Antibody replacements at the interface with SdhE

The target is FAD assembly factor SdhE: MDIDNKPRIHWACRRGMRELDISIMPFFEHDYDTLSDDDKRNFIRLLQCDDPDLFNWLMNHGEPTDQGLKHMVSLIQTRNKNRGPVAM

The starting antibody Fv, with heavy (HC) and light (LC) chains each numbered sequentially, is: VH: EVQLVESGGGLVQPGGSLRLSCVASGFSISWNDMNWVRQAPGKGLEWLSYINFDGTIKYYADSVKGRFTISRDNAKNSMYLQMNSLRAEDTAVYYCVRREPGGLDEDVFDLGLSWGQGTLVTVSS VL: DIVMTQSPLSLPVTPGEPASISCRSSQSLLRSGLNYLDWYLQKPGQSPQLLIYLASYRASGVPDRFSGSGSGTDFTLKISRVEAEDVGVYYCMQDLDGITFGQGTRLEIK

Computed backbone of the complex, before any changes:
């Protein structure tokens, strides 16, 4: 996936769970453009994971074994915490 | 293969009750928000109700609020619609509906909403 | 709630002629470069089937005589040459904020 194809990446941020949408979508909208190319590739790899894994990781019920994915989960959590709640 | 199968429709008198079921296969309902949509004969599609993945958040259309209750049993991979105080205007085919997750692959990206085949509810004297 | 308004509601068409269906939303459906507007066709006796997603992308297996366009609040579905199998009711739908359908456009062969 091309890291510059933001429309396709944005579509992939939409999940089948509202709880994931309110974590992932705001991070993409506000923070994606500030990421290094390597972090953008890791974000895209994270979006390819299944919703149960994403939910559990973002809720601190376990963590990815892959270090790039682990970093990305932590980054999403940190950036969302600093920004605060968003309307969806 | 992702599949949603509704059941529980039938003929009921005004003021009566029915409980609709939706059984999912090919995916776990536990990780999906779910919806009910209906279509009266010769009419358009009407969204009715929403339930989030664990059942803690529920929304209803004004037309059914207070009469219908959405619920889910994730252990049985099922969703339900309890319909009380039924009226003639509730006559419709009822669909369970889920939004497919967005994807980076063209095949996954194509899915959008998944619909069951529907179950007919007829409210008549 | 986002209100979706379709026109026309009835569309009789001679086979081989083009058809055009309009859909307007009460709020913009554009978010981060994508329009959250889908088109569905419900053939007689069937569940609705996806034709167009994100305003302009054809779903798998949909003939290229179907095309979608528009952005923001105004959207159009076009059929370049109507065939007999295209009979049914066409719905636009938004899923940016909940799920809302247009009233439907009944396409019939005259």
């Amino acid at each position: 996936m091309d890291i510059d194809n933001k429309p396709r990446i944005h579509w992939a941020c939409r999940r089948g769970m509202r709880e994931l949408d309110i974590s992932i979508m705001p991070f993409f909208e506000h923070d994606y453009d500030t990421l290094s190319d390597d972090d953008k590739r890791n974000f895209i790899r994270l979006l390819q994971c299944d919703d149960p894994d994403l939910f559990n990781w973002l809720m601190n019920h376990g963590e990815p074994t892959d270090q790039g994915l682990k970093h990305m989960v932590s980054l999403i959590q940190t950036r969302n915490k600093n920004r605060g709640p968003v309307a969806m | 293969e992702v599949q949603l199968v509704e059941s529980g429709g039938g003929l009921v008198q005004p003021g009566g009750s029915l409980r609709l079921s939706c059984v999912a296969s090919g995916f776990s309902i536990s990780w999906n928000d779910m919806n009910w949509v209906r279509q009266a004969p010769g009419k358009g599609l009407e969204w009715l109700s929403y339930i989030n993945f664990d059942g803690t958040i529920k929304y209803y259309a004004d037309s059914v609020k207070g009469r219908f209750t959405i619920s889910r049993d994730n252990a049985k991979n099922s969703m339900y619609l309890q319909m009380n105080s039924l009226r003639a205007e509730d006559t419709a085919v009822y669909y369970c509906v889920r939004r497919e997750p967005g994807g980076l692959d063209e095949d996954v990206f194509d899915l959008g909403l998944s619909w069951g085949q529907g179950t007919l509810v007829t409210v008549s004297s | 709630d986002i209100v979706m308004t379709q026109s026309p509601l009835s569309l009789p068409v001679t086979p081989g002629e083009p058809a055009s269906i309009s859909c307007r939303s009460s709020q913009s459906l554009l978010r981060s470069g994508l329009n959250y507007l889908d088109w569905y066709l419900q053939k007689p006796g069937q569940s609705p089937q996806l034709l167009i997603y994100l305003a302009s992308y054809r779903a798998s297996g949909v003939p290229d005589r179907f095309s979608g366009s528009g952005s923001g609040t105004d959207f159009t579905l076009k059929i370049s040459r109507v065939e007999a199998e295209d009979v049914g009711v066409y719905y636009c739908m938004q899923d940016l904020d909940g799920i809302t359908f247009g009233q439907g456009t009944r396409l019939e062969i005259k």

Every structure and outcome here is a computed prediction, not a measurement.

Evaluate LC R31L: is it predicted to bind better, worse, or equivalently?

Result: Worse, so the starting design remains the current lead. In CDR-L1, the arginine forms a salt bridge with target E29, whereas leucine only brushes target H10, M25, E29 and M88. A shorter, nonpolar side chain probably lacks the reach and polar bonding that suit this spot.

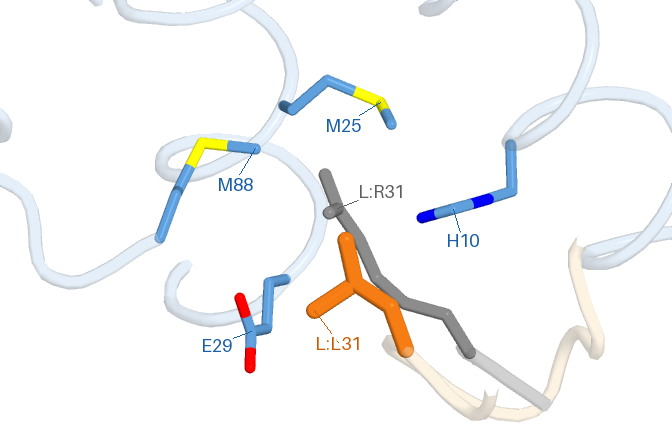
LC R31L, with the old side chain gray, the new one orange, and target H10, M25, E29 and M88 blue. Here and below, any dashes link polar atoms that lie close in one sampled model; some don't hold up in repeat predictions, and the text doesn't count them.

Might HC G102H with LC L34M/Y36G be expected to bind more poorly?

Result: No; binding should be similar, and the current lead stays. In CDR-H3, histidine trades glycine's backbone hydrogen bond with target R14 for packing against target W11 and R14. In CDR-L1, methionine keeps contact with target H10 and adds K6 and F28, while removing tyrosine costs its hydrogen bond and packing with H10. The LC R31 salt bridge also goes. New packing may offset these losses.

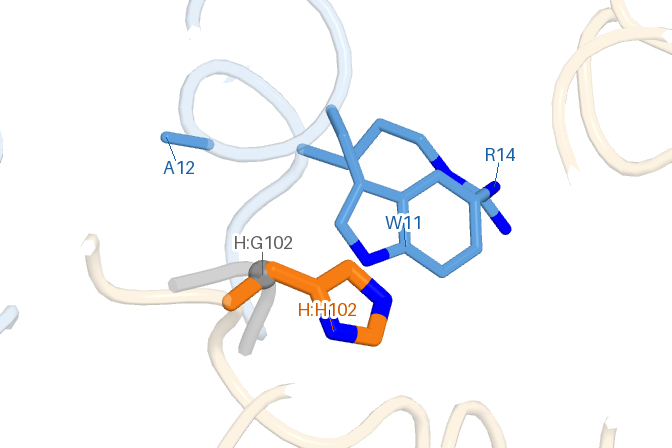
HC G102H beside target W11, A12 and R14.

Does HC P101Y/G102F with LC L34V gain or lose affinity compared with the current lead?

Result: Neither; predicted affinity is about conserved, and the variant is set aside. Proline rests against target R15, but tyrosine only grazes R14. Phenylalanine loses glycine's backbone bond and finds no steady partner, while valine keeps leucine's contact with target H10. The contacts do not explain why these losses are tolerated.

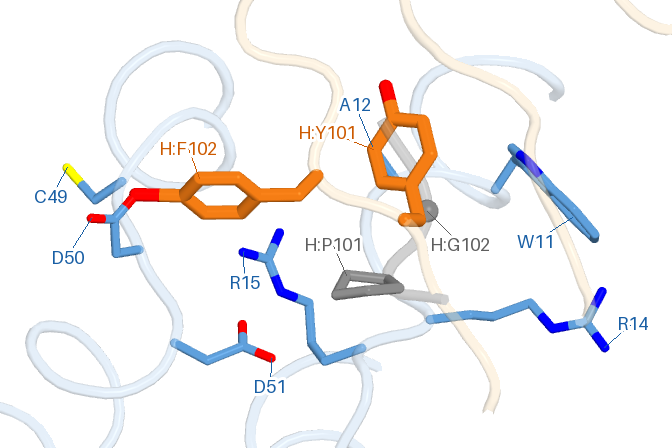
HC P101Y/G102F with target W11, R14, R15 and D51.

Is HC D33L with LC S32K/L54W likely to harm binding?

Result: Yes, likely very harmful, and the variant cannot be placed reliably on the target. In the current lead, HC D33 of CDR-H1 hydrogen-bonds to the backbone of target G16 and R18 and lies against M17. LC S32 only skims target E29, and LC L54 has no lasting contact. Losing the aspartate is the natural suspect, though this variant does not isolate it.

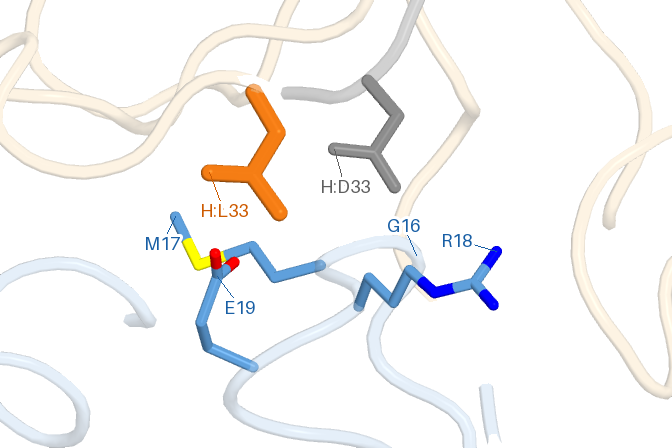
HC D33L with target G16, M17, R18 and E19.

How should HC G102Y alone fare: better binder, worse binder, or equivalent?

Result: A worse binder, by prediction. Tyrosine hydrogen-bonds to target R8 and leans on R8 and W11, but the backbone bond with target R14 disappears. That loss cannot be the whole explanation, since the histidine and phenylalanine variants share it and hold level. Their accompanying replacements may compensate, or tyrosine may fit less well.

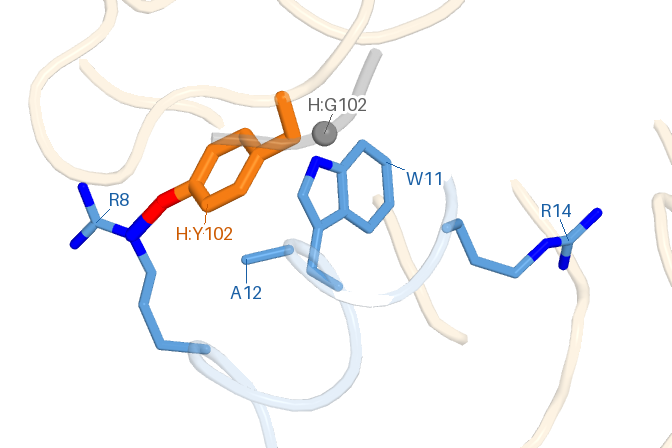
HC G102Y among target R8, W11, A12 and R14.

Would you expect poorer binding from HC W31Y/N52T with LC R31I?

Result: Yes, poorer binding is expected. The CDR-H1 tryptophan covers target M17, P52 and F55, and the smaller tyrosine misses F55. In CDR-H2, threonine drops asparagine's hydrogen bond to target E19. Isoleucine, like leucine before it, cannot form the salt bridge to target E29. Each replacement removes something, so the blame may be shared.

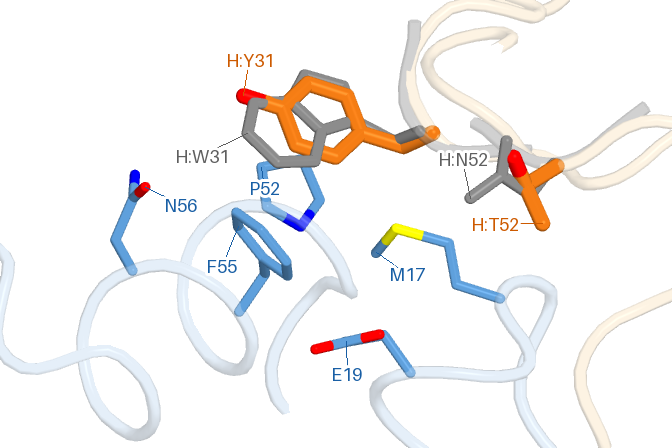
HC W31Y/N52T with target M17, E19, P52 and F55.

Is affinity gained or lost with HC R99V/P101M/E106K, all in CDR-H3?

Result: It is predicted to be lost. Valine removes a positive charge near target R14, but also gives up packing there, touching target G16 instead. Methionine preserves proline's contact with target R15, and lysine, like glutamate, hardly meets target R8. The HC G102 backbone bond also vanishes, suggesting that a shift in the loop outweighs any relief of repulsion.

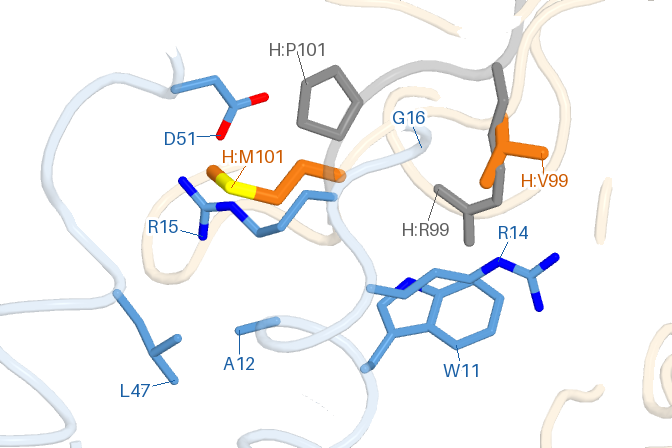
HC R99V/P101M near target R14, R15 and G16.

Is binding likely to suffer from HC N32Y with LC L34K/L54I?

Result: Yes, likely severely, and no trustworthy bound arrangement emerges. The CDR-H1 asparagine lightly touches target G16 and M17, where tyrosine might be too bulky. Lysine puts a charge where leucine meets target H10, while LC L54 in CDR-L2 has no steady contact to lose. Without a reliable structure, the cause stays open.

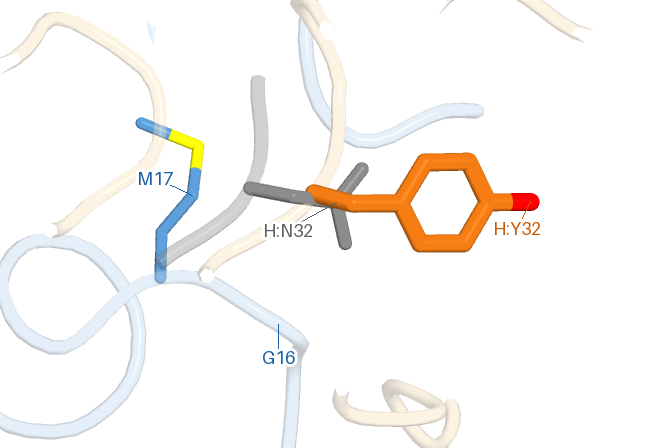
HC N32Y, laid onto the earlier design's pose, beside target G16 and M17.

Evaluate HC D33Y on its own: better, worse, or equivalent?

Result: A far worse predicted binder, again with no dependable placement. Aspartate bonds to target G16 through its backbone and to the backbone of target R18 through its side chain. Both the leucine and tyrosine variants fare badly, which suggests that this site needs a small hydrogen-bond acceptor, even with the like charge of target E19 nearby.

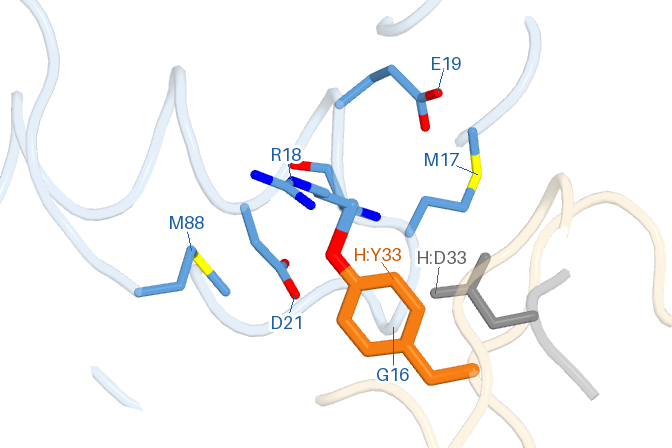
HC D33Y with target G16, M17, R18 and E19.

Might HC G112R be expected to bind the target more poorly?

Result: No; it should bind better, and it becomes the current lead. This CDR-H3 glycine has no stable contact. Arginine lies along target W11 and R14 and hydrogen-bonds to their backbone, while HC D110 also settles against W11. These additions apparently outweigh placing another positive charge near target R14.

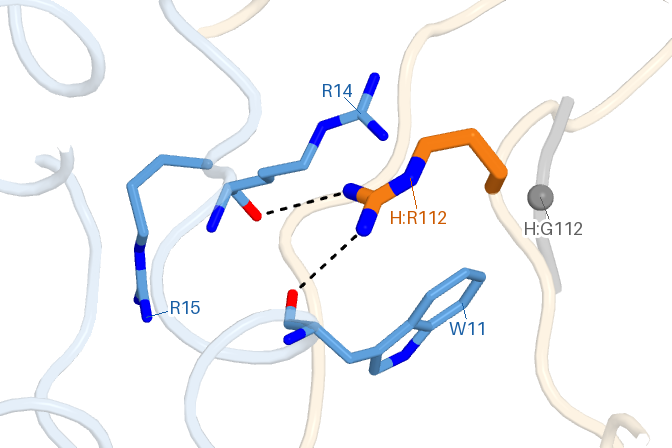
HC G112R with target W11, R14 and R15.

Compared with this new lead, does HC D110T gain or lose affinity?

Result: Neither; modelled affinity is about the same, and aspartate stays. Threonine gives up a salt bridge with target R8 and packing against W11. HC G103 also loses its backbone bond to target R8, and LC L54 its contact with target H10. The contacts do not account for so little change.

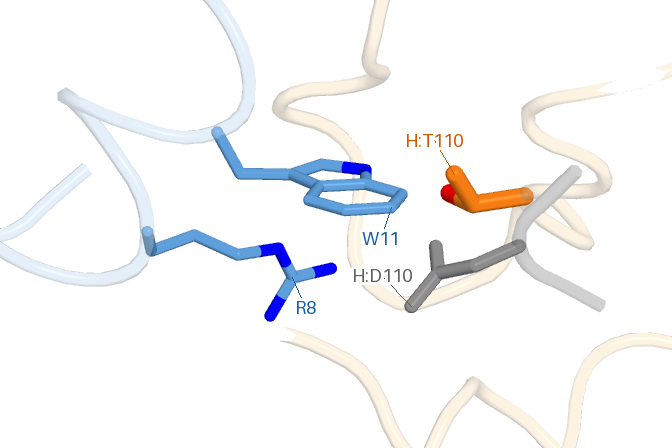
HC D110T beside target R8 and W11.

Is HC F53N/G102M/L104W likely to be harmful?

Result: Yes, predicted binding falls sharply. The CDR-H2 phenylalanine spans target M17, E19 and F55, but asparagine retains only M17, and neighbouring HC N52 loses its bond to E19. In CDR-H3, methionine exchanges the backbone bond with target R14 for packing against R8, W11 and A12. Tryptophan keeps leucine's contacts with target A12, I44 and Q48, swapping M1 for R8. Losing the phenylalanine ring plausibly matters, but its share cannot be separated.

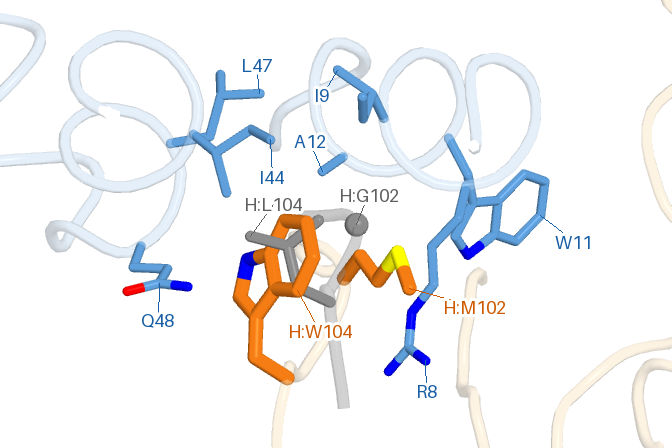
HC G102M/L104W among target R8, W11, A12, I44 and Q48.

Consider HC L111V with LC R31I/D95L: better binder, worse binder, or equivalent?

Result: Predicted to be worse. Valine, like the leucine it replaces, merely grazes target W11. LC R31, which in this lead bonds to the backbone of target A87, gives way to an isoleucine resting on target E29. In CDR-L3, leucine offers target R14 a backbone hydrogen bond in place of aspartate's salt bridge. HC D110 and R112 also lose contacts, so weaker polar bonding overall is a plausible cause.

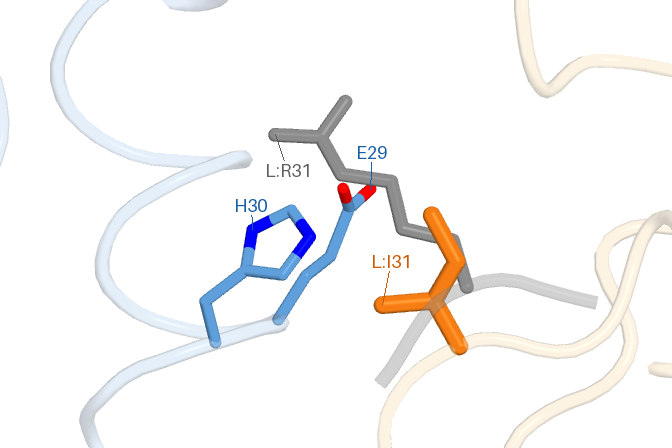
LC R31I near target E29 and H30, with the old binder laid onto the new pose.

Should we expect LC D95S alone to bind more poorly?

Result: Yes, much poorer binding is expected. Serine scarcely reaches target R14, and the salt bridge is gone. HC D110, LC R31 and LC L54 lose interactions too. Both variants that remove this aspartate fall behind, suggesting that its charge helps secure target R14 beside HC R99 and R112. The backbone bond in the leucine variant may soften that loss.

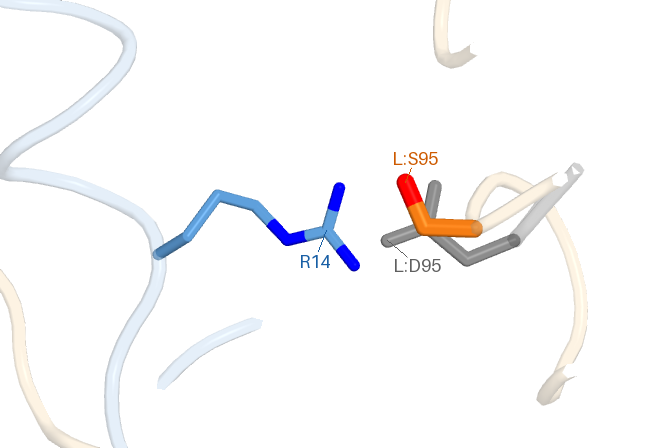
LC D95S beside target R14.

Does LC S32V/N35S/D97T gain or lose affinity against the current lead?

Result: It gains predicted affinity, and all three replacements are carried forward. Valine sits against target E29, as serine does in the preceding lead. LC position 35 in CDR-L1 and position 97 in CDR-L3 make no steady contact before or after, and HC D110 slips off target W11. The contacts leave the gain unexplained, although loop shape might contribute.

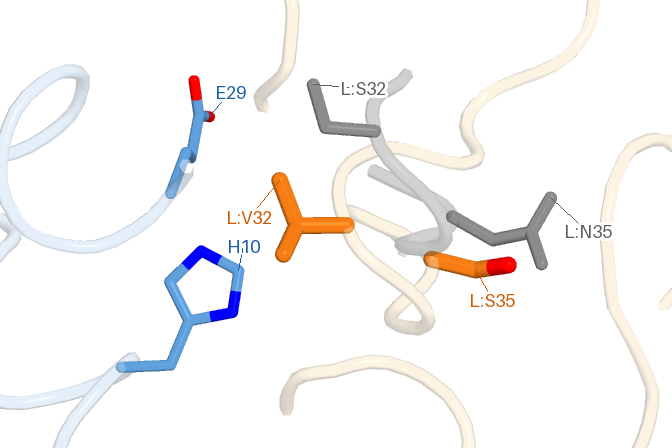
LC S32V/N35S with target H10 and E29.

Is HC G103E/L111E/L113F, within CDR-H3, likely to hurt binding?

Result: No, it is likely beneficial, and this becomes the current lead. HC E103 keeps glycine's backbone hydrogen bond to target R8 and adds one to W11. HC E111 still only skims W11, and HC position 113 remains without a steady partner. HC D110 regains its packing with W11, while HC R112 loses its bond to the backbone of target R14. Added negative charge may suit this arginine-rich surface, but no single replacement can claim the gain.

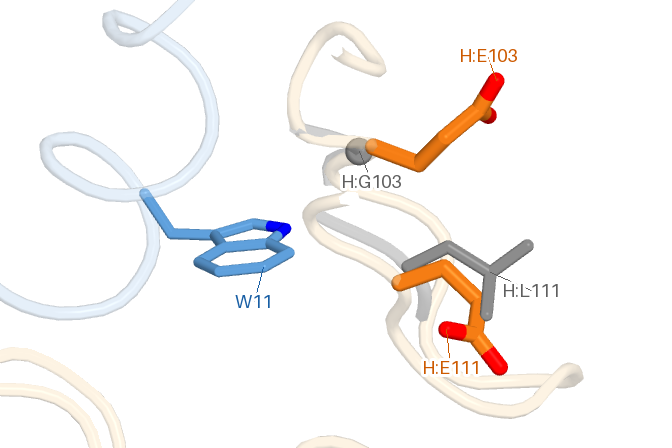
HC G103E/L111E around target W11.

Evaluate HC D110T in this new setting: better, worse, or equivalent?

Result: About equivalent in predicted binding, so aspartate is retained. This time threonine stays against target W11 and replaces the salt bridge to R8 with a hydrogen bond. HC L104 adds contact with target I9 and L47, while HC E103 loses its bond to W11. In both settings, the charge at HC position 110 seems dispensable.

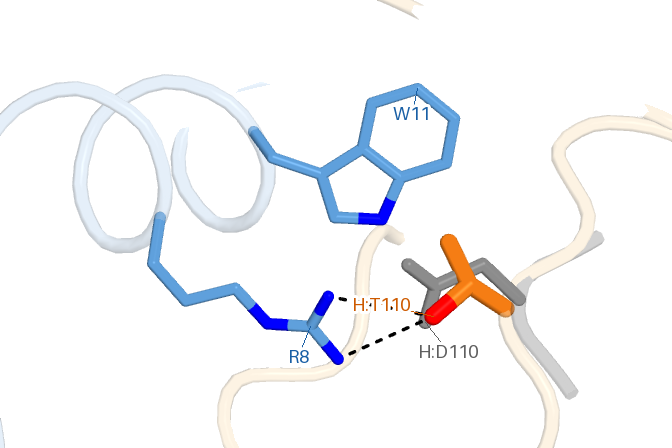
HC D110T with target R8 and W11.

Might HC E103T be expected to weaken binding?

Result: No; binding should be similar, and glutamate stays. Threonine keeps the backbone bond to target R8 but not to W11. HC E106 loses its salt bridge and packing with target R8, and HC L104 its contact with target Q48, while HC R112 regains its bond to the backbone of target R14. The glutamate side chain itself therefore appears unnecessary for the earlier gain.

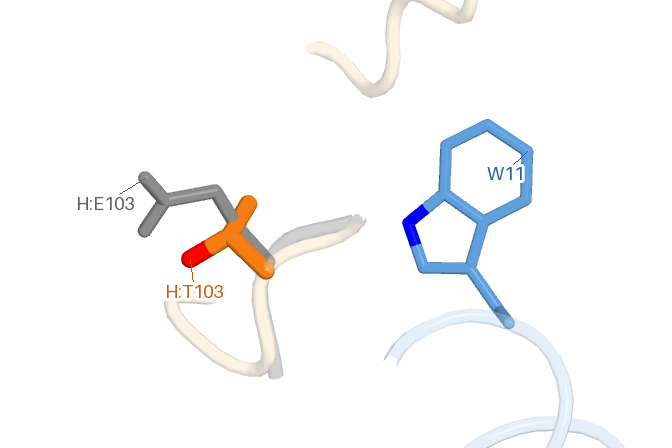
HC E103T beside target W11.

The best design overall carries HC G103E/L111E/G112R/L113F and LC S32V/N35S/D97T. It is predicted to bind far better than the start, with a confidently modelled interface.

Its sequence is: VH: EVQLVESGGGLVQPGGSLRLSCVASGFSISWNDMNWVRQAPGKGLEWLSYINFDGTIKYYADSVKGRFTISRDNAKNSMYLQMNSLRAEDTAVYYCVRREPGELDEDVFDERFSWGQGTLVTVSS VL: DIVMTQSPLSLPVTPGEPASISCRSSQSLLRVGLSYLDWYLQKPGQSPQLLIYLASYRASGVPDRFSGSGSGTDFTLKISRVEAEDVGVYYCMQDLTGITFGQGTRLEIK

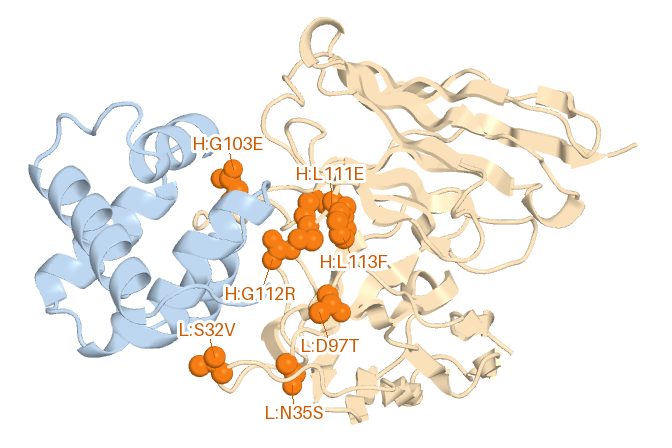
The whole final complex, with the target pale blue, the binder pale orange, and side chains that differ from the start as orange spheres.

What, then, does SdhE want from a binder? On the evidence of single replacements, the predictions favor a compact aspartate at HC 33 against the backbone of target G16 to R18, a negative charge at LC 95 facing target R14, and a long, positive side chain at LC 31 near target E29 and A87. They also favor arginine at HC 112, reaching target W11 and R14. Less certainly, since the evidence comes from combined replacements, they favor the aromatic HC W31 and F53 over target M17 and F55, with polar HC N52 bonding to target E19.

In the modelled complex, CDR-H3 also engages target R8 through backbone bonds and acidic side chains, and sets the nonpolar HC L104 against target A12 and I44. Threonine is tolerated at HC 103 or 110, while no variant with a larger residue at HC 102 improves on glycine. The predictions argue against bulky replacements for HC D33, neutral ones for LC D95 and nonpolar ones for LC R31, and they favor adding contacts while leaving these anchors in place.